Shaping a minibinder against a DUF2513 domain

The binder covered a surface of helices and adjoining loops on a DUF2513 domain-containing protein from Bacteroidota. This surface mixed exposed aromatic and aliphatic side chains with several acidic ones, and the 87-residue minibinder met it with three helices. All complexes here were computed, and every outcome was judged from those models rather than measured.

Target sequence, possibly one domain of the full protein: MTKKFEDIDLKIEKLVFLLNAEEGNPGIYELTWELGSFDLAIEDKYKIARIILTEILQEDLVILEKYKDLTLNERVEIINKKEIDNLLNNPVSWYPCNEILSISLTDKGIEYLNIEMPKYRDRISERLDNR

Starting binder: HLTLRQYPALKASKIGKKLKKAYEELEELEEEGGDEEEIEEVEEEILELEEEISPIRDEYMKAKKIRDRELRAGKNDLYQRYFGDDN

The predicted pose of the binder on its target:
């Protein structure tokens, strides 16, 4: 079932983004792909992804990293918080090209998931079933 | 040997390179006050390229959905911690 922009539960999608980070090191393009089942214009999917990603970065739940290539074997940089807004507002950042921007879960992010996920277990399970 | 995540990303990267060039062209036209028709043509190209990503994204999400079901059914500690059924 598709949903409109105002129907998107940002708390649920925040937890889904953090779960993606715990499962691996998602490129930020994978986070917009996670929103792909919603009936939204592509620009709105980027807006939602930027809102959520900015929040979890500012809360130190994840860090933003740059990897040399798609293998994610060599991290070349941890992105400074001052650079986040410029990078996330650049459309090319949201596609896999040569270097990959990805997120990694912090210890604080793991603790956040441990506290918050049980509160939303059934809703998250339903959301994952409809990916 | 590419993983299920890396294979869709590799396919998408070919489109991503074209999108980078298109966005650079759009920025140049907007800075120069370019012809409105030229801007619309580049914007249409961008939309077409983003549509080309859709089946690749669908492939990725389908594989992820299957993996997610397997992880929830298996012994993965992450999924048992959050989604385990037993009391």
């Amino acid at each position: 079932m598709t949903k409109k922009f105002e129907d998107i539960d940002l708390k649920i999608e925040k937890l889904v983004f953090l779960l993606n980070a715990e499962e691996g090191n998602p490129g930020i393009y994978e986070l917009t792909w996670e929103l792909g089942s919603f009936d939204l214009a592509i620009e709105d999917k980027y807006k939602i992804a930027r809102i959520i990603l900015t929040e979890i970065l500012q809360e130190d739940l994840v860090i933003l990293e740059k990897y040399k290539d798609l293998t994610l074997n060599e991290r070349v940089e941890i992105i400074n918080k001052k650079e986040i807004d410029n990078l996330l507002n650049n459309p090319v950042s949201w596609y896999p090209c040569n270097e990959i921007l990805s997120i990694s879960l912090t210890d604080k992010g793991i603790e956040y998931l441990n506290i918050e996920m049980p509160k939303y277990r059934d809703r998250i399970s339903e959301r994952l079933d409809n990916r | 040997h590419l993983t299920l995540r890396q294979y869709p990303a590799l396919k998408a990267s070919k489109i991503g390179k074209k999108l980078k060039k298109a966005y650079e062209e759009l920025e140049e036209l907007e800075e120069e006050g370019g012809d409105e028709e030229e801007i619309e043509e580049v914007e249409e190209e961008i939309l077409e390229l983003e549509e080309e990503i859709s089946p690749i994204r669908d492939e990725y999400m389908k594989a992820k959905k299957i993996r997610d079901r397997e992880l929830r059914a298996g012994k993965n500690d992450l999924y048992q911690r959050y989604f385990g059924d037993d009391n």

Each variant was made from, and compared with, the incumbent, meaning the best design up to that point. All substitutions were in the binder.

1. I53->F, in helix 2, ranked worse than the starting design. The isoleucine had rested against target W33 and Y95, whereas the phenylalanine variant could not be placed reliably. An extra ring can suit aromatic neighbours, but its bulk may have been hard to accommodate in the otherwise unchanged binder.

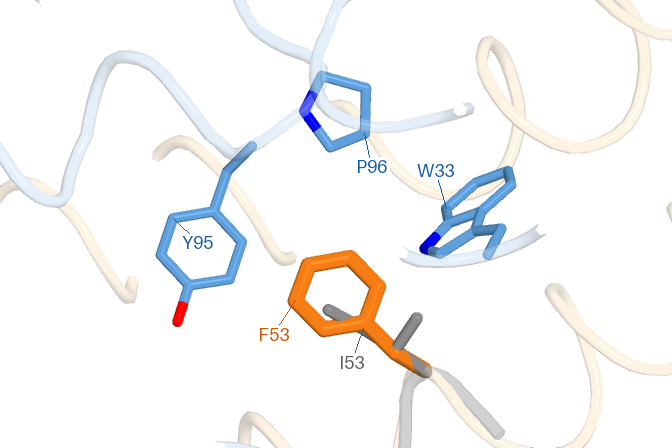
I53->F near target W33, Y95 and P96, with the old side chain gray, the new one orange and target residues blue. Throughout, dashed lines are the polar contacts of just the one model drawn; only those that persist from model to model count as bonds in the text.

2. R57->E/Y60->H, both in helix 2, had a negative predicted effect. Both original residues had touched target W33, and binder Y60 had hydrogen-bonded to target E30. Glutamate might have complemented target K45, which lay near the arginine, but no dependable arrangement emerged, and neither substitution could be blamed alone.

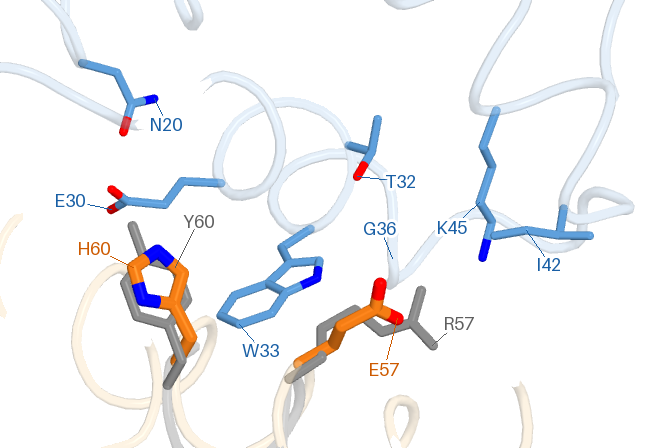
R57->E/Y60->H laid onto the incumbent's pose, near target E30, W33 and K45.

3. Y60->F left the ranking about level and was not kept. The ring still lay against target E30 and W33, but without a hydroxyl it could not hydrogen-bond to E30. Binder R5 also lost its links to target N25 and E30. These polar contacts seemed dispensable here, with the ring's packing preserved.

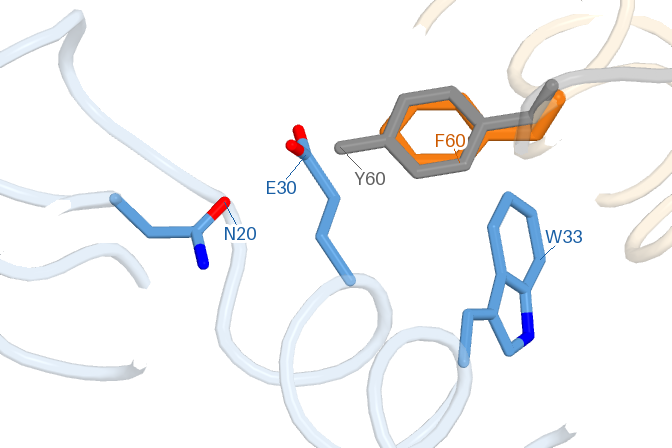
Y60->F beside target N20, E30 and W33.

4. R57->L gave a poorer predicted binder. Leucine removed the positive charge near target K45 and might have preserved the arginine's nonpolar contact with target W33, yet the binder's placement became uncertain. Relieving that repulsion was apparently not enough.

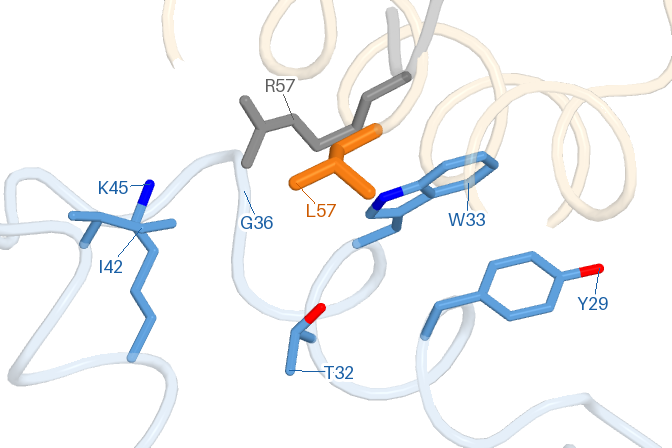
R57->L overlaid on the incumbent's pose, near target T32, W33, G36 and K45.

5. R57->F made no appreciable difference, so the starting design remained the incumbent. The ring kept the contact with target W33 and also lay against T32, G36 and K45. Meanwhile, binder I53 left target W33 and binder R81 lost its hydrogen bond to target N114, which may have offset the wider packing.

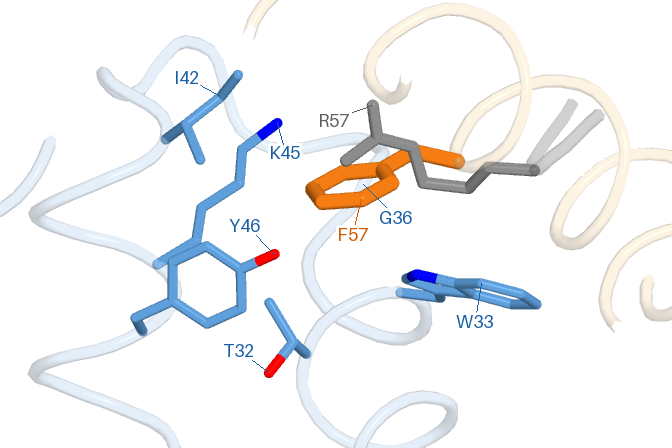
R57->F among target T32, W33, G36 and K45.

6. K20->E/R81->A ranked far worse. In helix 1, the lysine had leaned on target V92. In helix 3, the arginine had formed a salt bridge with target E22 and a hydrogen bond with N114, neither possible for alanine. Making the binder more negative may have suited this acidic surface poorly, but the model was too uncertain to show a cause.

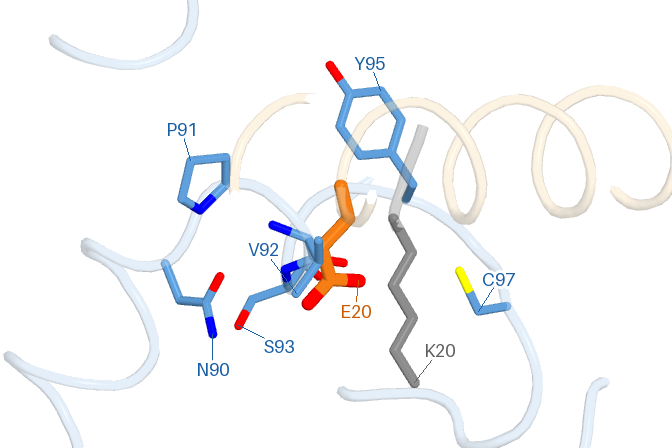
K20->E laid onto the incumbent's pose, near target P91, V92, Y95 and C97.

7. P8->F/I53->F ranked better and became the incumbent. Position 8, in helix 1, only grazed target W33 before and after, while binder F53 kept target Y95 but lost W33. Binder R5 settled against target N25, P26 and L72. Since I53->F alone had been unfavorable, P8->F made the difference in that background. Replacing proline may have regularized the helix, although its direct contacts offered no explanation.

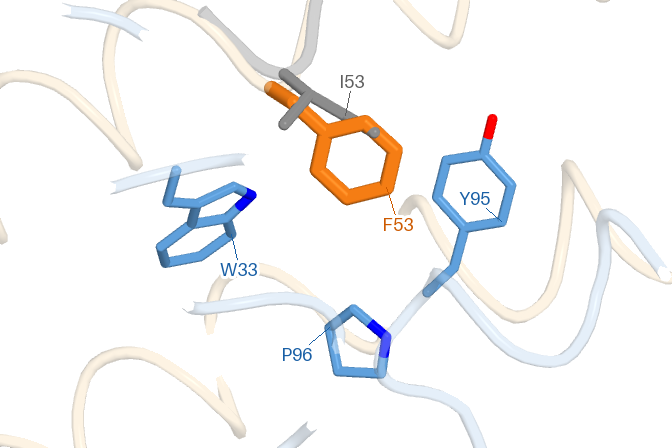
I53->F beside target W33, Y95 and P96.

8. L10->I/E27->Q, both in helix 1, had an essentially neutral predicted effect and was set aside. Isoleucine met target L70 as leucine had, and position 27 had no lasting target contact in either form. The L70 patch seemed to accept either aliphatic shape.

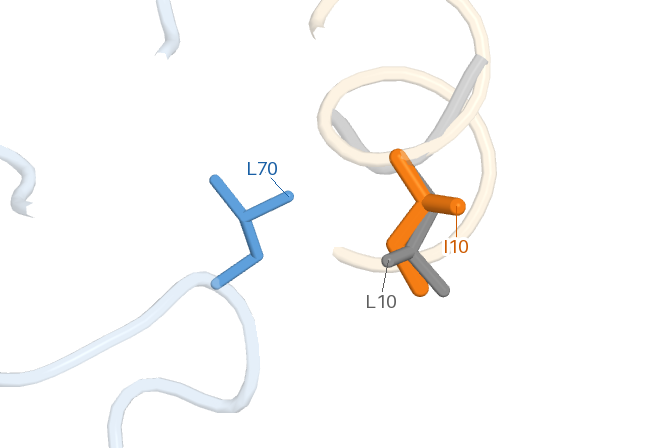
L10->I beside target L70.

9. R5->N/A9->M, in helix 1, produced a much poorer predicted binder. The arginine had stretched along target N25, P26 and L72 and formed a salt bridge with E30, while the alanine had only brushed target Y29, L70 and P96. The variant had no reliable placement. Asparagine lacks arginine's reach and charge, a plausible cause that this pair could not isolate.

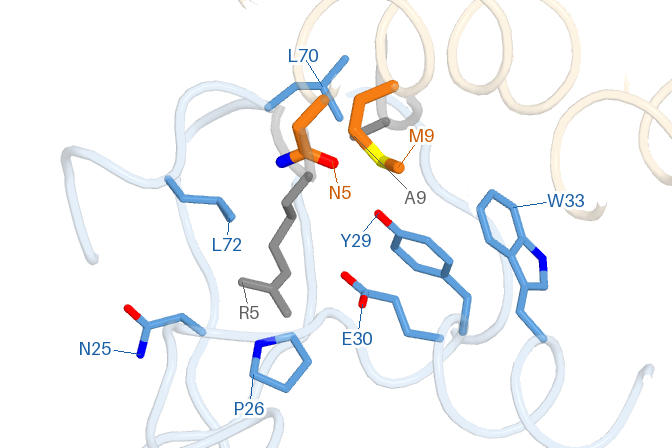
R5->N/A9->M overlaid on the incumbent's pose, near target N25, P26, Y29, E30 and L70.

10. A9->M/E50->G ranked about the same, and the incumbent stayed. Methionine reached target Y29, W33, L70 and P96 more fully than alanine, while glycine in helix 2 gave up a hydrogen bond to target Y95. A gain and a loss may have cancelled. The tolerance of methionine here pointed toward R5->N as the likelier problem in variant 9.

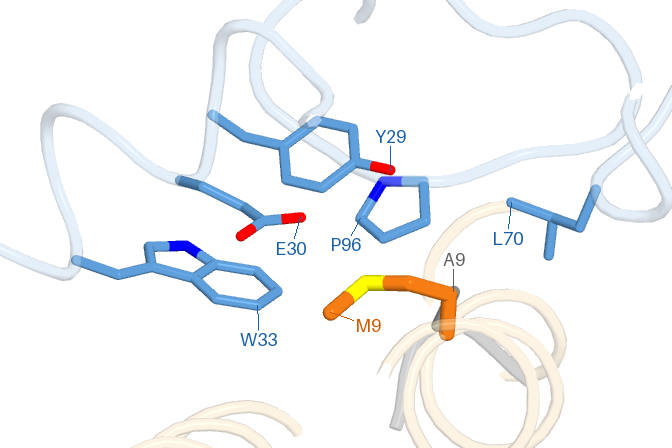
A9->M among target Y29, W33, L70 and P96.

11. For R5->L/Y23->M, the predicted effect was strongly negative. Leucine could not reproduce the salt bridge to target E30, and methionine replaced a helix 1 ring that had covered target P91 and Y95. Again a variant lacking binder R5 could not be positioned with confidence, suggesting that the arginine mattered, although it was never changed alone.

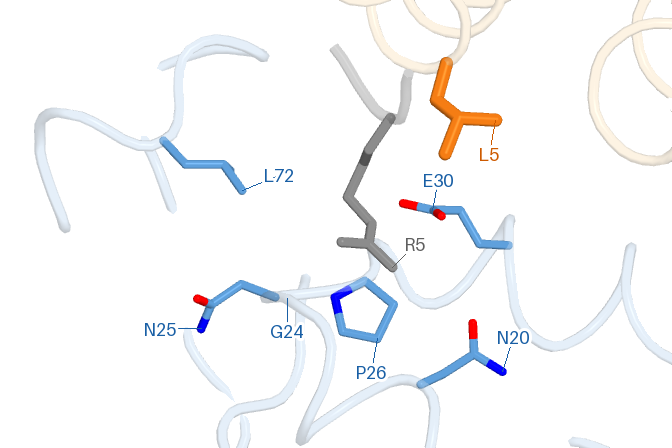
R5->L near target N25, P26, E30 and L72.

12. L78->K, in helix 3, gave a better predicted binder and was carried forward. Leucine had touched target L19 and E22; lysine let go of L19 but stayed against E22 and added a salt bridge to it. A long, positively charged side chain probably suited this acidic edge. Elsewhere, like-charge approaches disappeared between binder R57 and target K45, and between binder D68 and target E23.

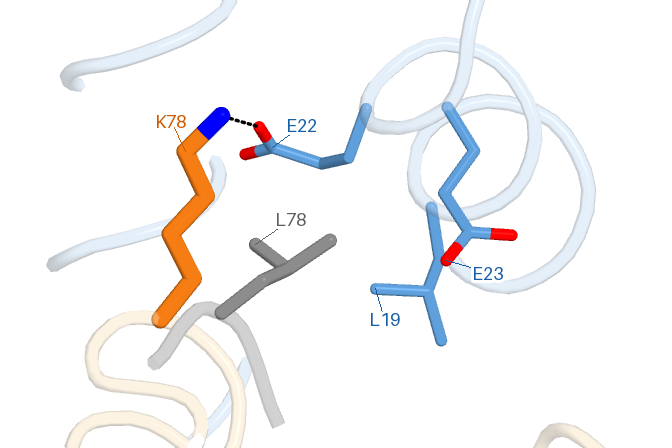
L78->K beside target L19, E22 and E23.

13. With Y23->F, the ranking hardly moved, and tyrosine was retained. Both rings lay against target P91 and Y95, suggesting that the hydroxyl contributed little at this largely nonpolar patch.

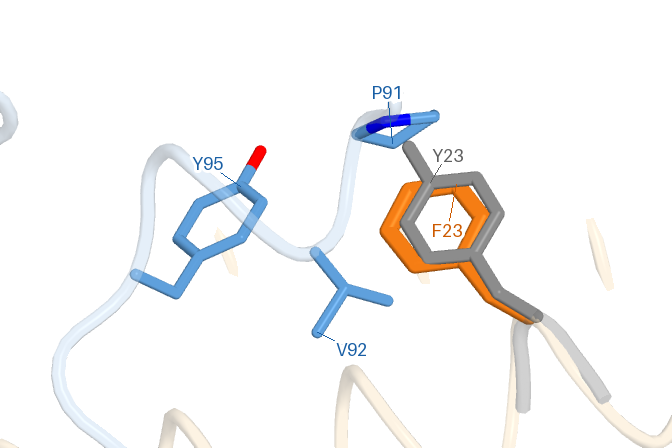
Y23->F near target P91, V92 and Y95.

14. S13->H/K78->I ranked worse. In helix 1, serine had skimmed target L70, P96 and C97, whereas histidine rested on L70 alone. Isoleucine still touched target E22 but could not form the salt bridge. That loss fitted the lesson of variant 12, though the bulkier histidine may also have contributed.

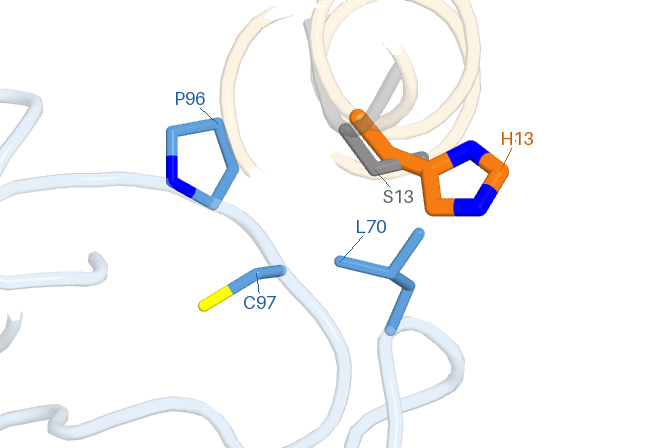
S13->H beside target L70, P96 and C97.

15. The predicted effect of K65->Y/F83->E was negative. Tyrosine kept the lysine's contact with target D129 from helix 2. In helix 3, the phenylalanine had nestled among target L19, M117, R121 and I124, and glutamate held none of them. A carboxylate probably suited this mostly hydrophobic patch badly, although the two substitutions were not separated.

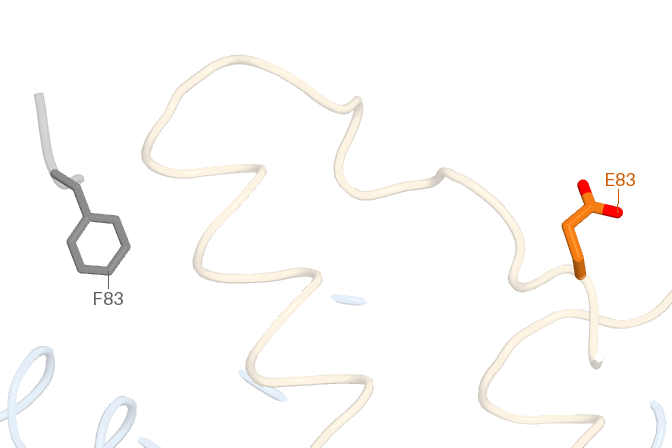
F83->E with the old binder laid onto the new pose and no target residue near enough to draw.

16. S13->V/R81->N was a poorer predicted binder. Valine made firmer contact with target L70 and C97 than serine had, but the short asparagine lost the arginine's hydrogen bond to target N114 and scarcely reached it. That bond had also vanished in variant 5 without a net penalty, so it was an incomplete explanation. Losses elsewhere, including binder K64's salt bridge to target E30, may have contributed.

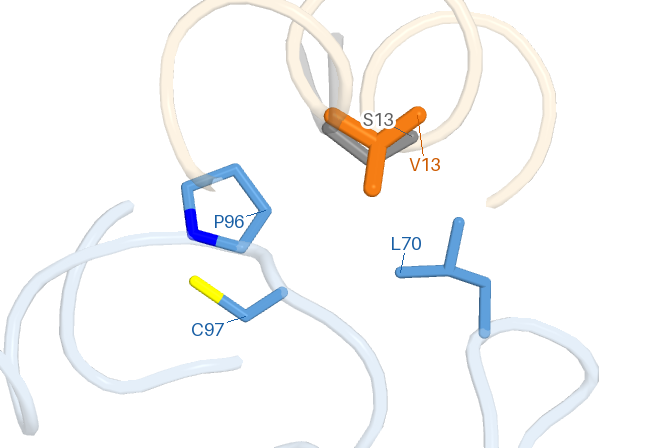
S13->V near target L70, P96 and C97.

17. K17->I/R57->A ranked worse, leaving variant 12 as the incumbent. In helix 1, isoleucine loosened the lysine's contact with target C97. Alanine still touched target W33 but lost the arginine's contact with G36 and its hydrogen bonds to S37 and the W33 backbone. Either substitution could have been responsible.

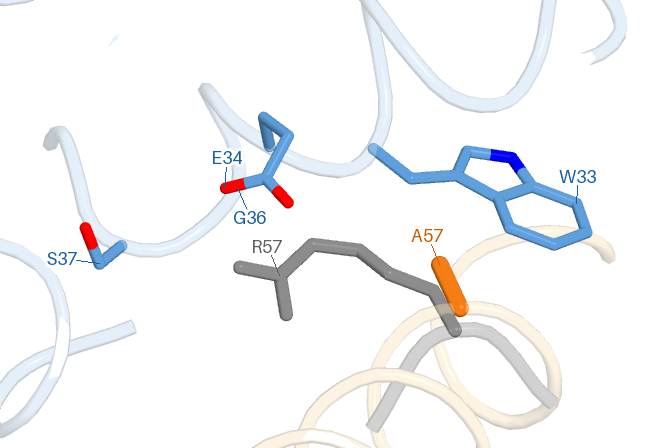
R57->A beside target W33, E34, G36 and S37.

18. L10->I/R57->G had a positive predicted effect, and both substitutions were kept. Isoleucine preserved the contact with target L70. Glycine surrendered the arginine's hydrogen bonds and hardly met target W33, but binder F53 and I56 now closed against that tryptophan, and F53 also reached target P96. Removing a side chain may have let its neighbours approach. The neutral result of variant 8 hinted that glycine mattered more than isoleucine, but no variant isolated it.

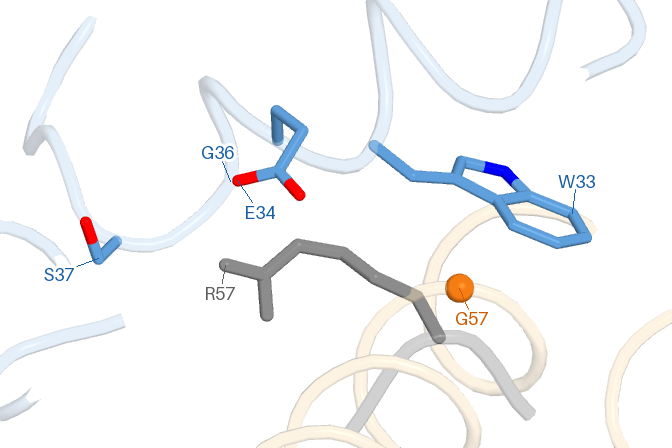
R57->G beside target W33, E34, G36 and S37.

Variant 18 was the best design overall. It carried P8->F/L10->I/I53->F/R57->G/L78->K, ranked far better than the start, and had a confidently predicted interface.

Final binder: HLTLRQYFAIKASKIGKKLKKAYEELEELEEEGGDEEEIEEVEEEILELEEEFSPIGDEYMKAKKIRDRELRAGKNDKYQRYFGDDN

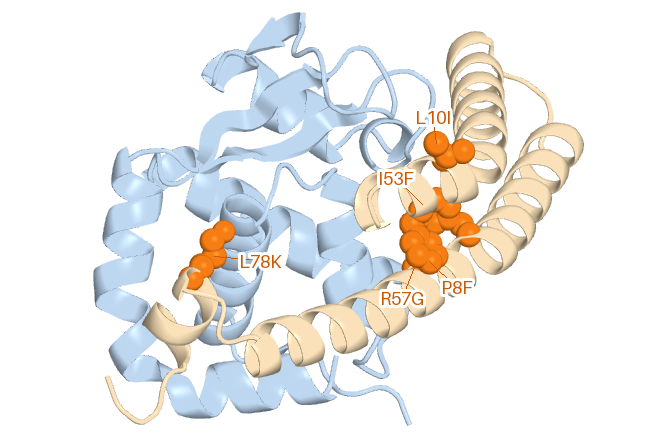
The whole final complex, with the target pale blue, the binder pale orange and side chains that differ from the start as orange spheres.

The predictions favored a binder that covered the target's exposed rings with nonpolar side chains. Binder F53, I56, Y60 and M61 surrounded target W33, while binder Y23 and F53 met target Y95. Tyrosine or phenylalanine served at binder positions 23 and 60, and leucine or isoleucine at position 10 against target L70. Binder Y82 and F83 covered a second hydrophobic patch around target M117. Some preferences depended on context: binder F53 was favored only once F8 was present, and G57 was tried only with I10. Position 57 followed no simple size rule, since phenylalanine was tolerated and leucine was not.

Around these patches, the predictions favored long, positive side chains facing acids: binder R5 at target E30, and binder K78 and R81 at target E22. Lysine 78 had the cleanest support, although in the final model it hydrogen-bonded to the E22 backbone while R81 supplied the salt bridge. On the less certain evidence of paired substitutions, the changes to avoid were shortening or neutralizing these basic residues and putting an acid in place of binder F83.